# Fitting a minibinder to a strand edge of acetolactate synthase

How does a small protein hold on to a surface that is partly polar backbone, partly grease and partly charge? That was the problem posed by this site on acetolactate synthase from Eubacteriales. Strands and a neighbouring helix offered hydrogen-bonding groups and hydrophobic side chains, interspersed with arginines and acidic residues.

The target sequence, possibly a single domain of the enzyme: MNTILRLGVYDSPGVLDRIAGLIRRNGFNITSINAGRSKGGVSQISIVLDDERIDVGKLGQQLVDINFISEYRVLGDDNACIRELALLRMRAADFDAAYFRDAKILERDAREISFELTGAPRDIDALLLPVQDRLLDVVRSGALAISGKGTDANESV

The starting design, an 88-residue minibinder: DDDVDYNFSMNFYDDGDVLYVDALVFGTGDDDEDDLADEIADFATDIARSVLRNVLGYKNFRMYPHWERLPGGYTVLRIRVELDDDDD

Folding the sequences together gives this model.
């Protein structure tokens, strides 16, 4: 289970180090980070944390004390759609089209095939685990969260 | 004034012997990545340094960024992290 901490951050020296320090002091591990530059000099940074025991309320309180954080949100399976992109390469002889039914073929010759998968990170993990020793290359985006229609509304009963 | 938007997604890999950071880039066209390459590399490297130093606890390391084009029009900045052996 992944928790995604999404931050709006003004560009300021040392702010990334302060955020990372807070994450370490709270005992969290980072699996991936998504970052982008937006209008107005605000960077959007999403940090994927690999710890189900996260006290996100405490972390949020510590984050609002950091200058130059313009906003933060905590995203998870209950309030966001979480997807991942994986780019893969393997020998053509090892590629099983029935196993990789939903793959998008990017490039293929007699020796090798490169293809793309999308899905929930855990579904990609489960698909790749049995064939991991046959993968010549793997590039994964890590968990990407988009707010679903229900993230600003009560979708839980 | 249109936004100049790019995104990248970074993963941290431990391959047993070598630590890698991949920054998969989105939001640029093939030609645009040359114009933004230095900016993206600096930003991704700054993030990687902060995570390696402050979260993963590495104090002495070198980073060797390398741009790589992937099939399907994707581009990745691959950062090989070499941990320095010292007495610290």

All structures and outcomes here were computed, and no affinity was measured. Each round mutated the parent, meaning the best design up to that point, and was judged against it.

## 1. A37L

Binder residue A37 sat in helix 1, with no steady hold on the target. Introducing A37L brought no shift in predicted binding. Leucine found no partner either, so the extra hydrophobic surface presumably had nothing to cover. The starting design remained the parent.

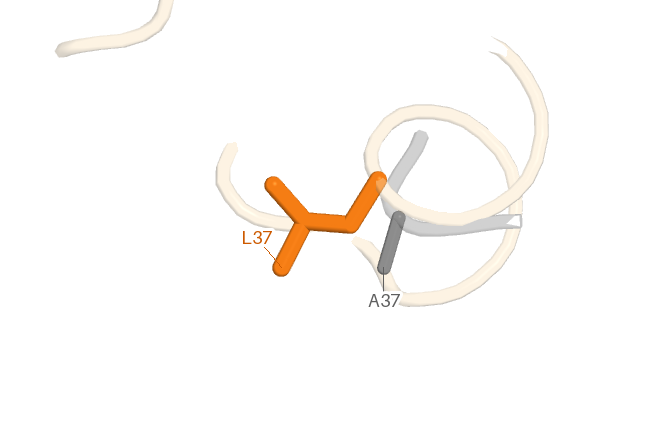
A37L with no target residue near enough to draw; in all close-ups the old side chain is gray, the new one orange and target residues blue. Only one of the repeated predictions is pictured each time, with dashes for its possible hydrogen bonds; only those that persist from model to model count as bonds in the text.

## 2. M10I

In binder strand 1, M10 paired its backbone with that of target I33. The result for M10I: modelled binding held steady, and the parent stayed. Isoleucine kept the pairing, as one might expect of a branched residue that suits strands and an interaction made by the main chain.

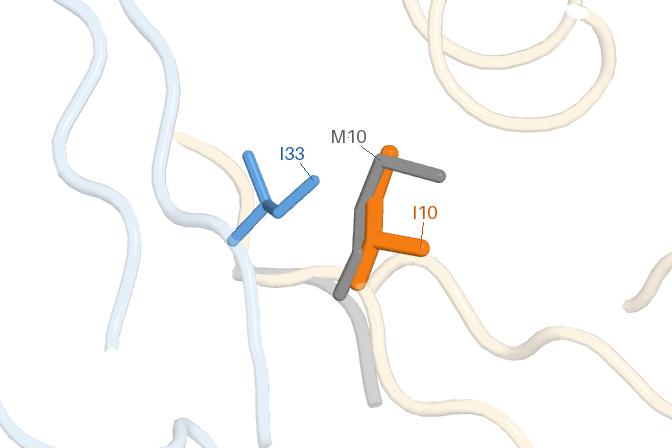
M10I beside target I33.

## 3. F8L

On the same strand, binder F8 hydrogen-bonded backbone to backbone with target A35 and also rested against it. The F8L variant was predicted to outperform the parent, and took its place.

Leucine kept the backbone pairing but gave up the packing. Other contacts went too, including the salt bridge from binder E39 to target R37, so the contacts did not explain the gain. Perhaps a smaller side chain let the paired strands settle more comfortably.

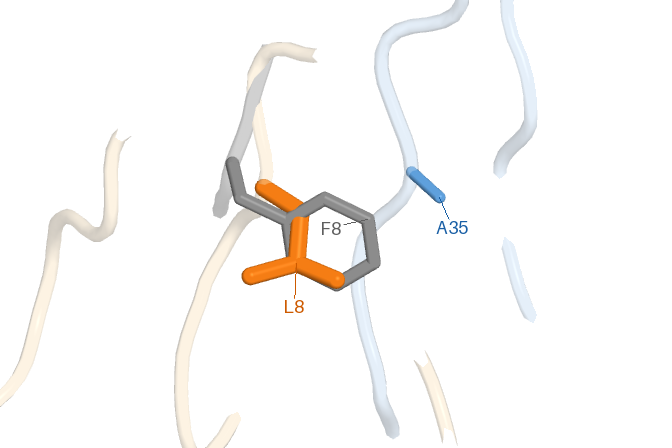
F8L beside target A35.

## 4. S9F

Next door, binder S9 hydrogen-bonded to target N34 and lay against S141. With S9F, the binder was expected to bind just as tightly as the parent. The ring packed against target N34, S141 and L144, but the serine's hydrogen bond was gone. Those changes may have cancelled, and the mutation was dropped.

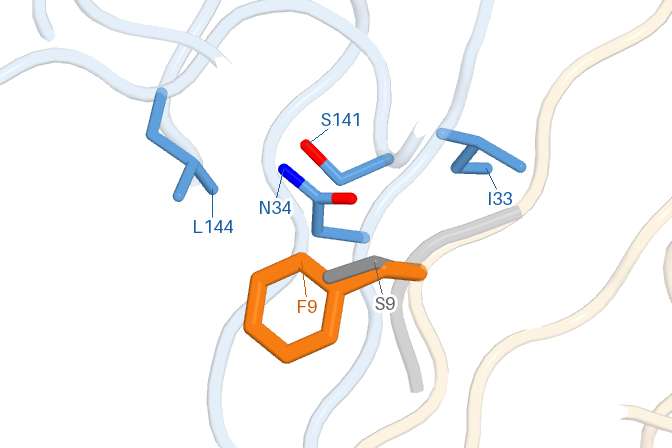
S9F among target I33, N34, S141 and L144.

## 5. L56Y

Binder L56, in helix 1, only grazed target R24. Putting in L56Y left predicted binding where it was. Tyrosine hydrogen-bonded to the backbone of target I30, while binder N11 lost its bond to the backbone of target S141. A new hydrogen bond must repay the cost of displacing water, which may be why it earned so little. The parent stood.

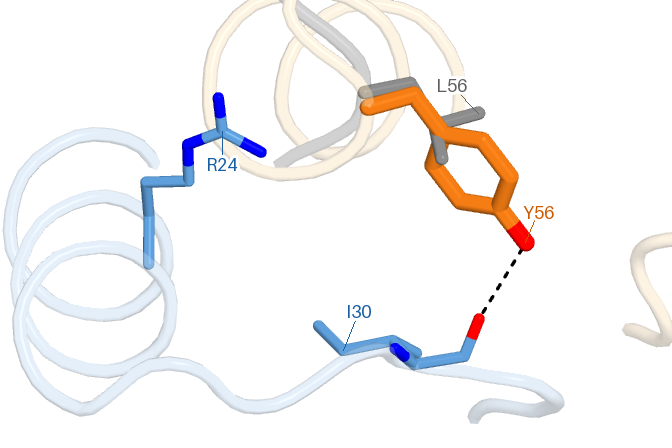
L56Y near target R24 and I30.

## 6. D1S

The binder began with D1, a loop residue with no lasting target contact. For D1S, computed binding matched the parent's. Serine was equally unengaged, suggesting that the charge at this tip mattered little, and it was not kept.

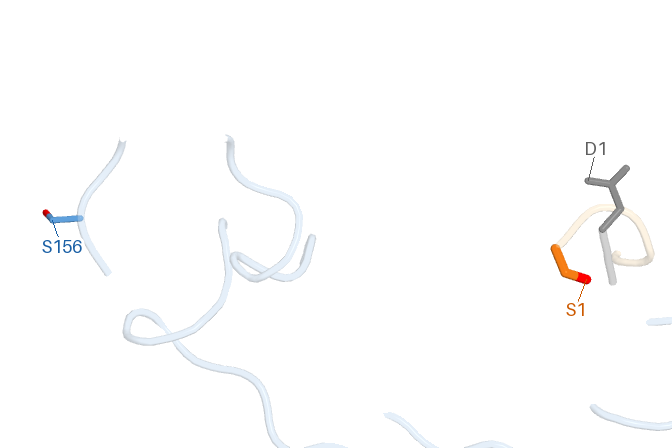
D1S with target S156.

## 7. N7S/M10F

Both mutations fell in binder strand 1, where N7 brushed target A35 and G36, and M10 paired with I33. Against the target, N7S/M10F was predicted to perform worse than the parent and was set aside.

S7 remained marginal, while F10 kept the pairing and added packing on I33. Elsewhere, binder N11 and V55 lost hydrogen bonds to target S141 and R24, respectively. The bulky ring might have nudged the interface, but its effect could not be separated from the serine's.

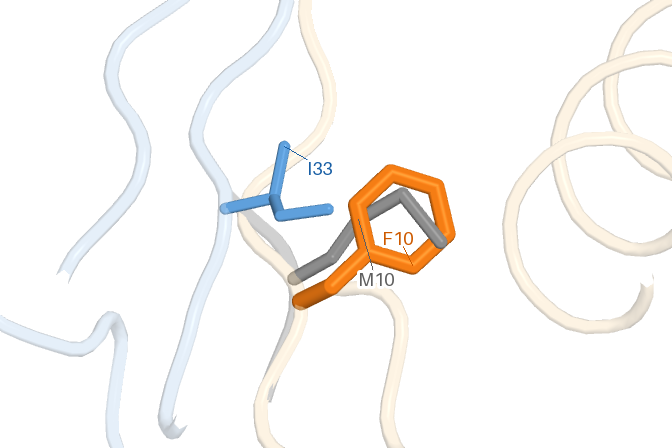
M10F beside target I33.

## 8. D5E/E39D

Binder D5, in strand 1, paired with the backbone of target R37 and leaned on K39, while binder E39, in helix 1, scarcely reached R37. With D5E/E39D, the expected grip was no tighter and no looser. Each new residue did what its predecessor had done. Both swaps preserved charge and altered only reach, which plausibly explained the tie, and neither was retained.

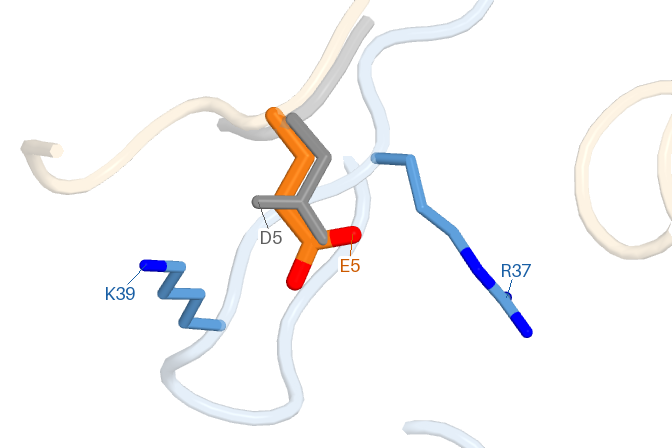
D5E with target R37 and K39.

## 9. S9E/E68V

Binder S9 had its hydrogen bond to target N34 and its contact with S141. Over in strand 3, binder E68 sat near the like charge of target D137. Introducing S9E/E68V produced a decline in predicted binding, so the parent stayed.

E9 still bonded to N34 and packed on N34, S141 and L144, while V68 left the target alone. Binder N11, however, lost its bonds to the backbone of target R140 and S141. Since phenylalanine had been tolerated at position 9, partly burying a charge seemed a likelier cost than size, although E68V could also have been responsible.

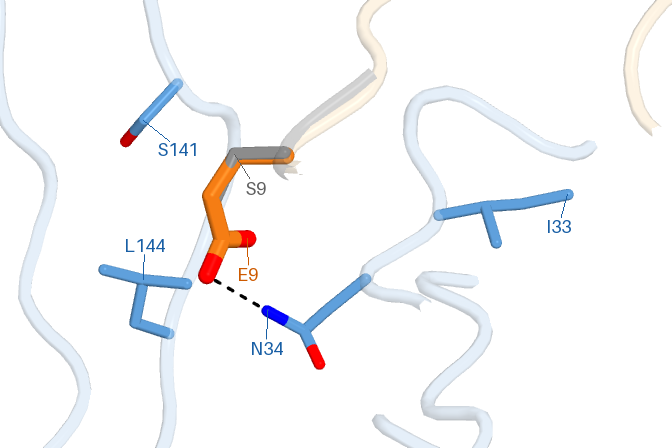
S9E among target I33, N34, S141 and L144.

## 10. N54F/V55A

In binder helix 1, N54 hydrogen-bonded to target D17 and packed on A20. Its neighbour V55 touched target A20 and I30 and made a backbone hydrogen bond with R24. For N54F/V55A, modelled binding improved, and this became the parent, carrying F8L along.

F54 traded the hydrogen bond for packing across D17 and A20, and A55 kept valine's contacts. Binder I47 regained target L16, and new backbone hydrogen bonds linked binder L56 to target R24 and binder L8 to target N34. N11 again lost its bonds to R140 and S141, so that loss alone was a poor guide to outcome. A broad ring beside a small residue may have seated the helix better, but neither mutation was tested alone.

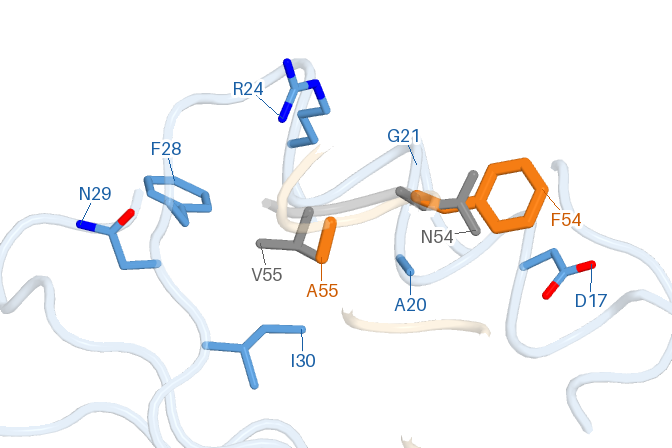
N54F/V55A with target D17, A20, G21, R24, F28, N29 and I30.

## 11. I47T/L70W

Binder I47, in helix 1, rested on target L16 and I33, and binder L70, in strand 3, on V139. The I47T/L70W variant performed on par with the parent in the prediction and was not adopted.

Threonine, branched like isoleucine, held the same partners. Tryptophan spread across target L87, L88, R89, D137 and V139, though binder L24 lost V139. At this stage, a gain from one mutation might have been masking a loss from the other.

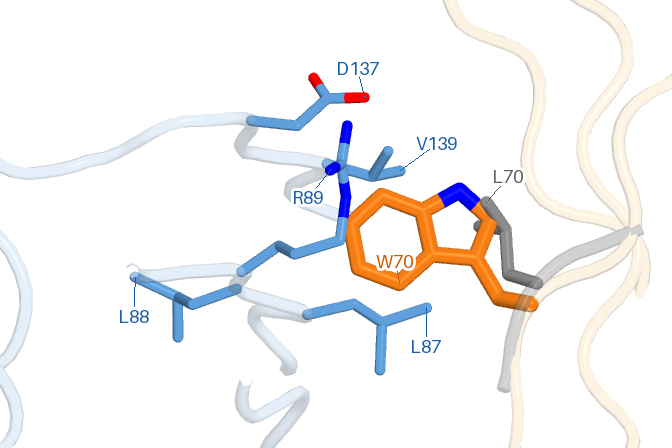
L70W with target L87, L88, R89, D137 and V139.

## 12. D5E/L70W

In the current parent, binder D5 just skimmed target R37 and S38, and L70 still lay on V139. With D5E/L70W, the binder was expected to bind about as tightly as before.

E5 paired with the backbone of target R37 and packed on K39, and W70 covered the same broad patch. Meanwhile binder L8 lost its bond to target N34, and binder V51 its contact with I30. The interface seemed to have been rearranged for no net benefit, and the parent was kept.

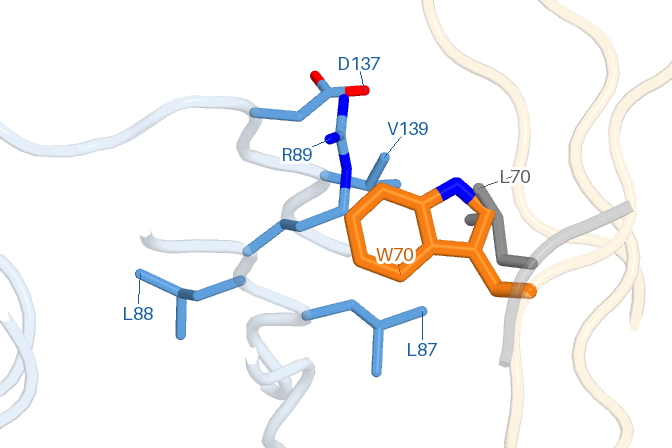
L70W beside target L87, L88, R89, D137 and V139.

## 13. E33S/L70W

Here binder E33, a helix 1 residue without a steady target partner, was mutated together with L70, which touched target V139. Bringing in E33S/L70W gave no shift in computed binding. S33 stayed out of the interface. W70 made its wide contact again, but binder L24 and V51 let go of target V139 and I30, possibly offsetting it. Neither mutation went forward.

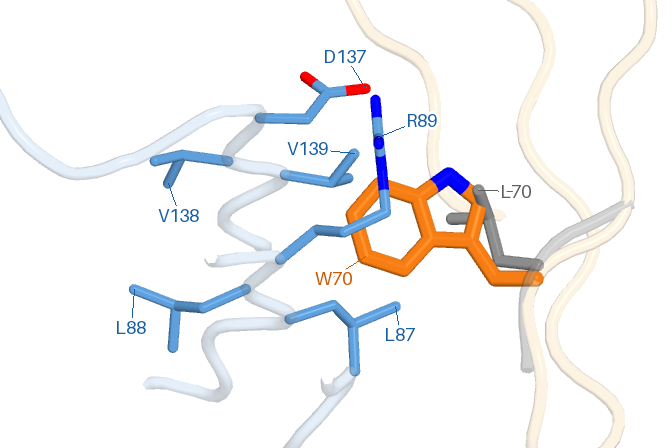
L70W among target L87, L88, R89, D137, V138 and V139.

## 14. L70W

Now binder L70, with its contact to target V139, was changed by itself. For L70W, predicted binding stayed level and the parent was unchanged.

The indole again reached target L87, L88, R89, D137 and V139, and binder P71 and Y74 picked up L106. Perhaps covering charged residues cost what the extra packing earned. This tie also suggested that I47T, D5E and E33S had each been roughly neutral.

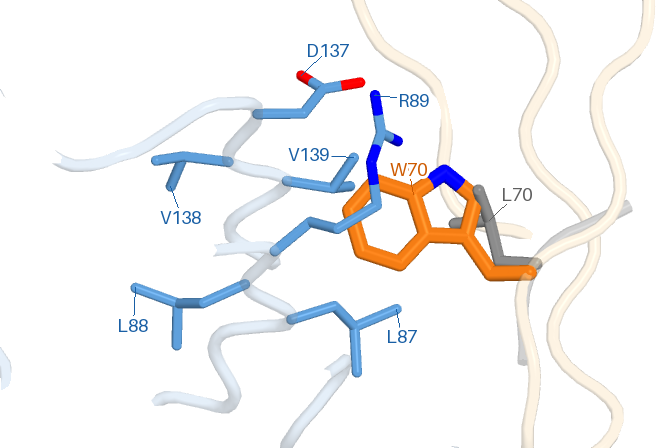
L70W, made alone, with target L87, L88, R89, D137, V138 and V139.

## 15. L8F/M10L

Back in binder strand 1, L8 made backbone hydrogen bonds with target N34 and A35, and M10 with I33. The L8F/M10L variant was predicted to fare worse than the parent and was discarded.

Those bonds survived, and F8 packed on A35 once more. But binder F12 lost its pairing with target T31, while binder I47 and A55 slipped off target L16 and I30. Round 3 made the returning phenylalanine the natural suspect, though M10L could not be cleared.

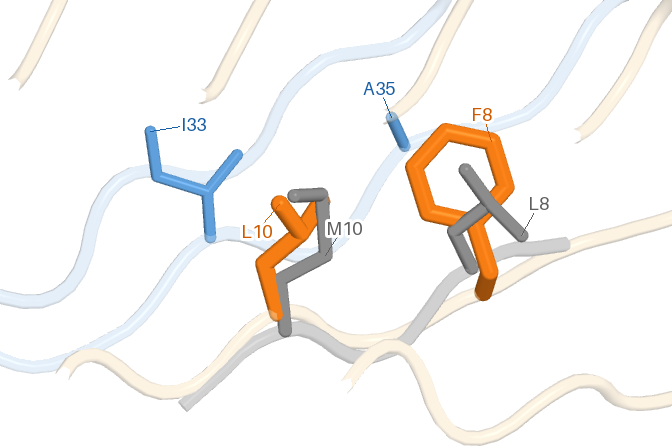
L8F/M10L with target I33 and A35.

## 16. Y6N

Binder Y6, in strand 1, both paired with the backbone of target R37 and packed against that residue. With Y6N, the binder was expected to bind less tightly, and the parent stood.

Asparagine made only glancing contact with target A35 and R37, and binder L8 lost its bond to N34. An aromatic ring can lie along an arginine side chain, and tyrosine suits strands better than asparagine does. The ring had therefore probably been holding this end of the pairing in place.

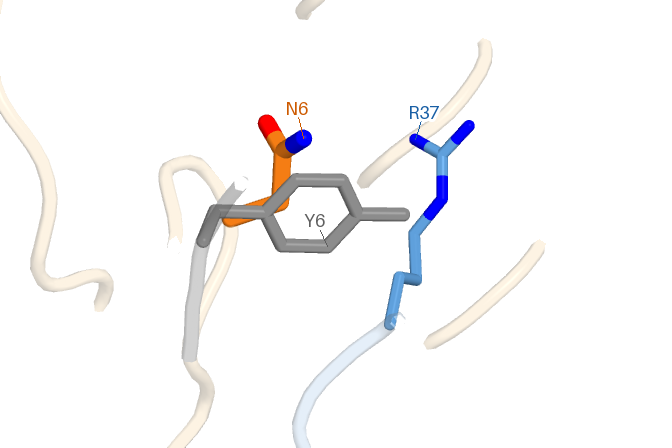
Y6N beside target R37.

## What this target wants

The best design overall came from round 10 and carried F8L/N54F/V55A. It was predicted to bind better than the start, with a confidently modelled interface.

Its sequence: DDDVDYNLSMNFYDDGDVLYVDALVFGTGDDDEDDLADEIADFATDIARSVLRFALGYKNFRMYPHWERLPGGYTVLRIRVELDDDDD

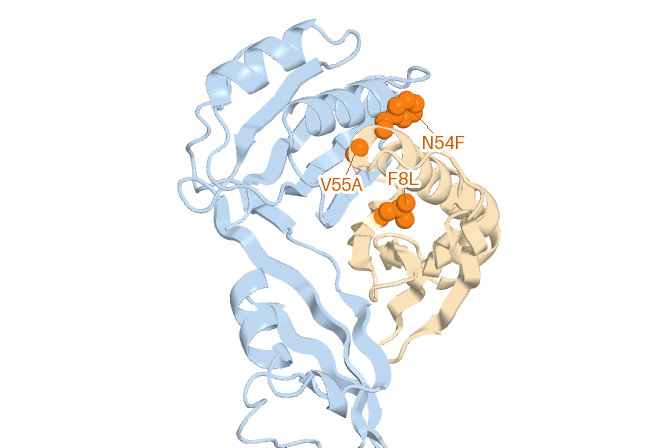
The final complex, with the target pale blue, the binder pale orange and side chains that differ from the start as orange spheres.

The predictions favored a continuous strand pairing, with binder Y6, L8, M10 and F12 running along target R37, A35, I33 and T31. They preferred tyrosine to asparagine at position 6 and leucine to phenylalanine at 8. Position 9 accepted serine or phenylalanine, and position 10 methionine or isoleucine.

They also favored a largely nonpolar face on helix 1. Binder F43, I47, V51 and the F54/A55 pair covered target A35, I33, L16, I30 and A20, while binder S50 hydrogen-bonded to D17. On the binder's sheet, L24, F26, L70 and Y74 met target L85, L87 and V139, and binder R78 formed a salt bridge with D137. Leucine was enough at 70, but most of these supporting positions were never varied.

The predictions argued against stripping the ring from position 6 or restoring it at 8. The combinations N7S/M10F and S9E/E68V were also disfavored, without a clear culprit in either. Changes away from the interface brought no predicted gain, and extra contacts alone were no assurance of one.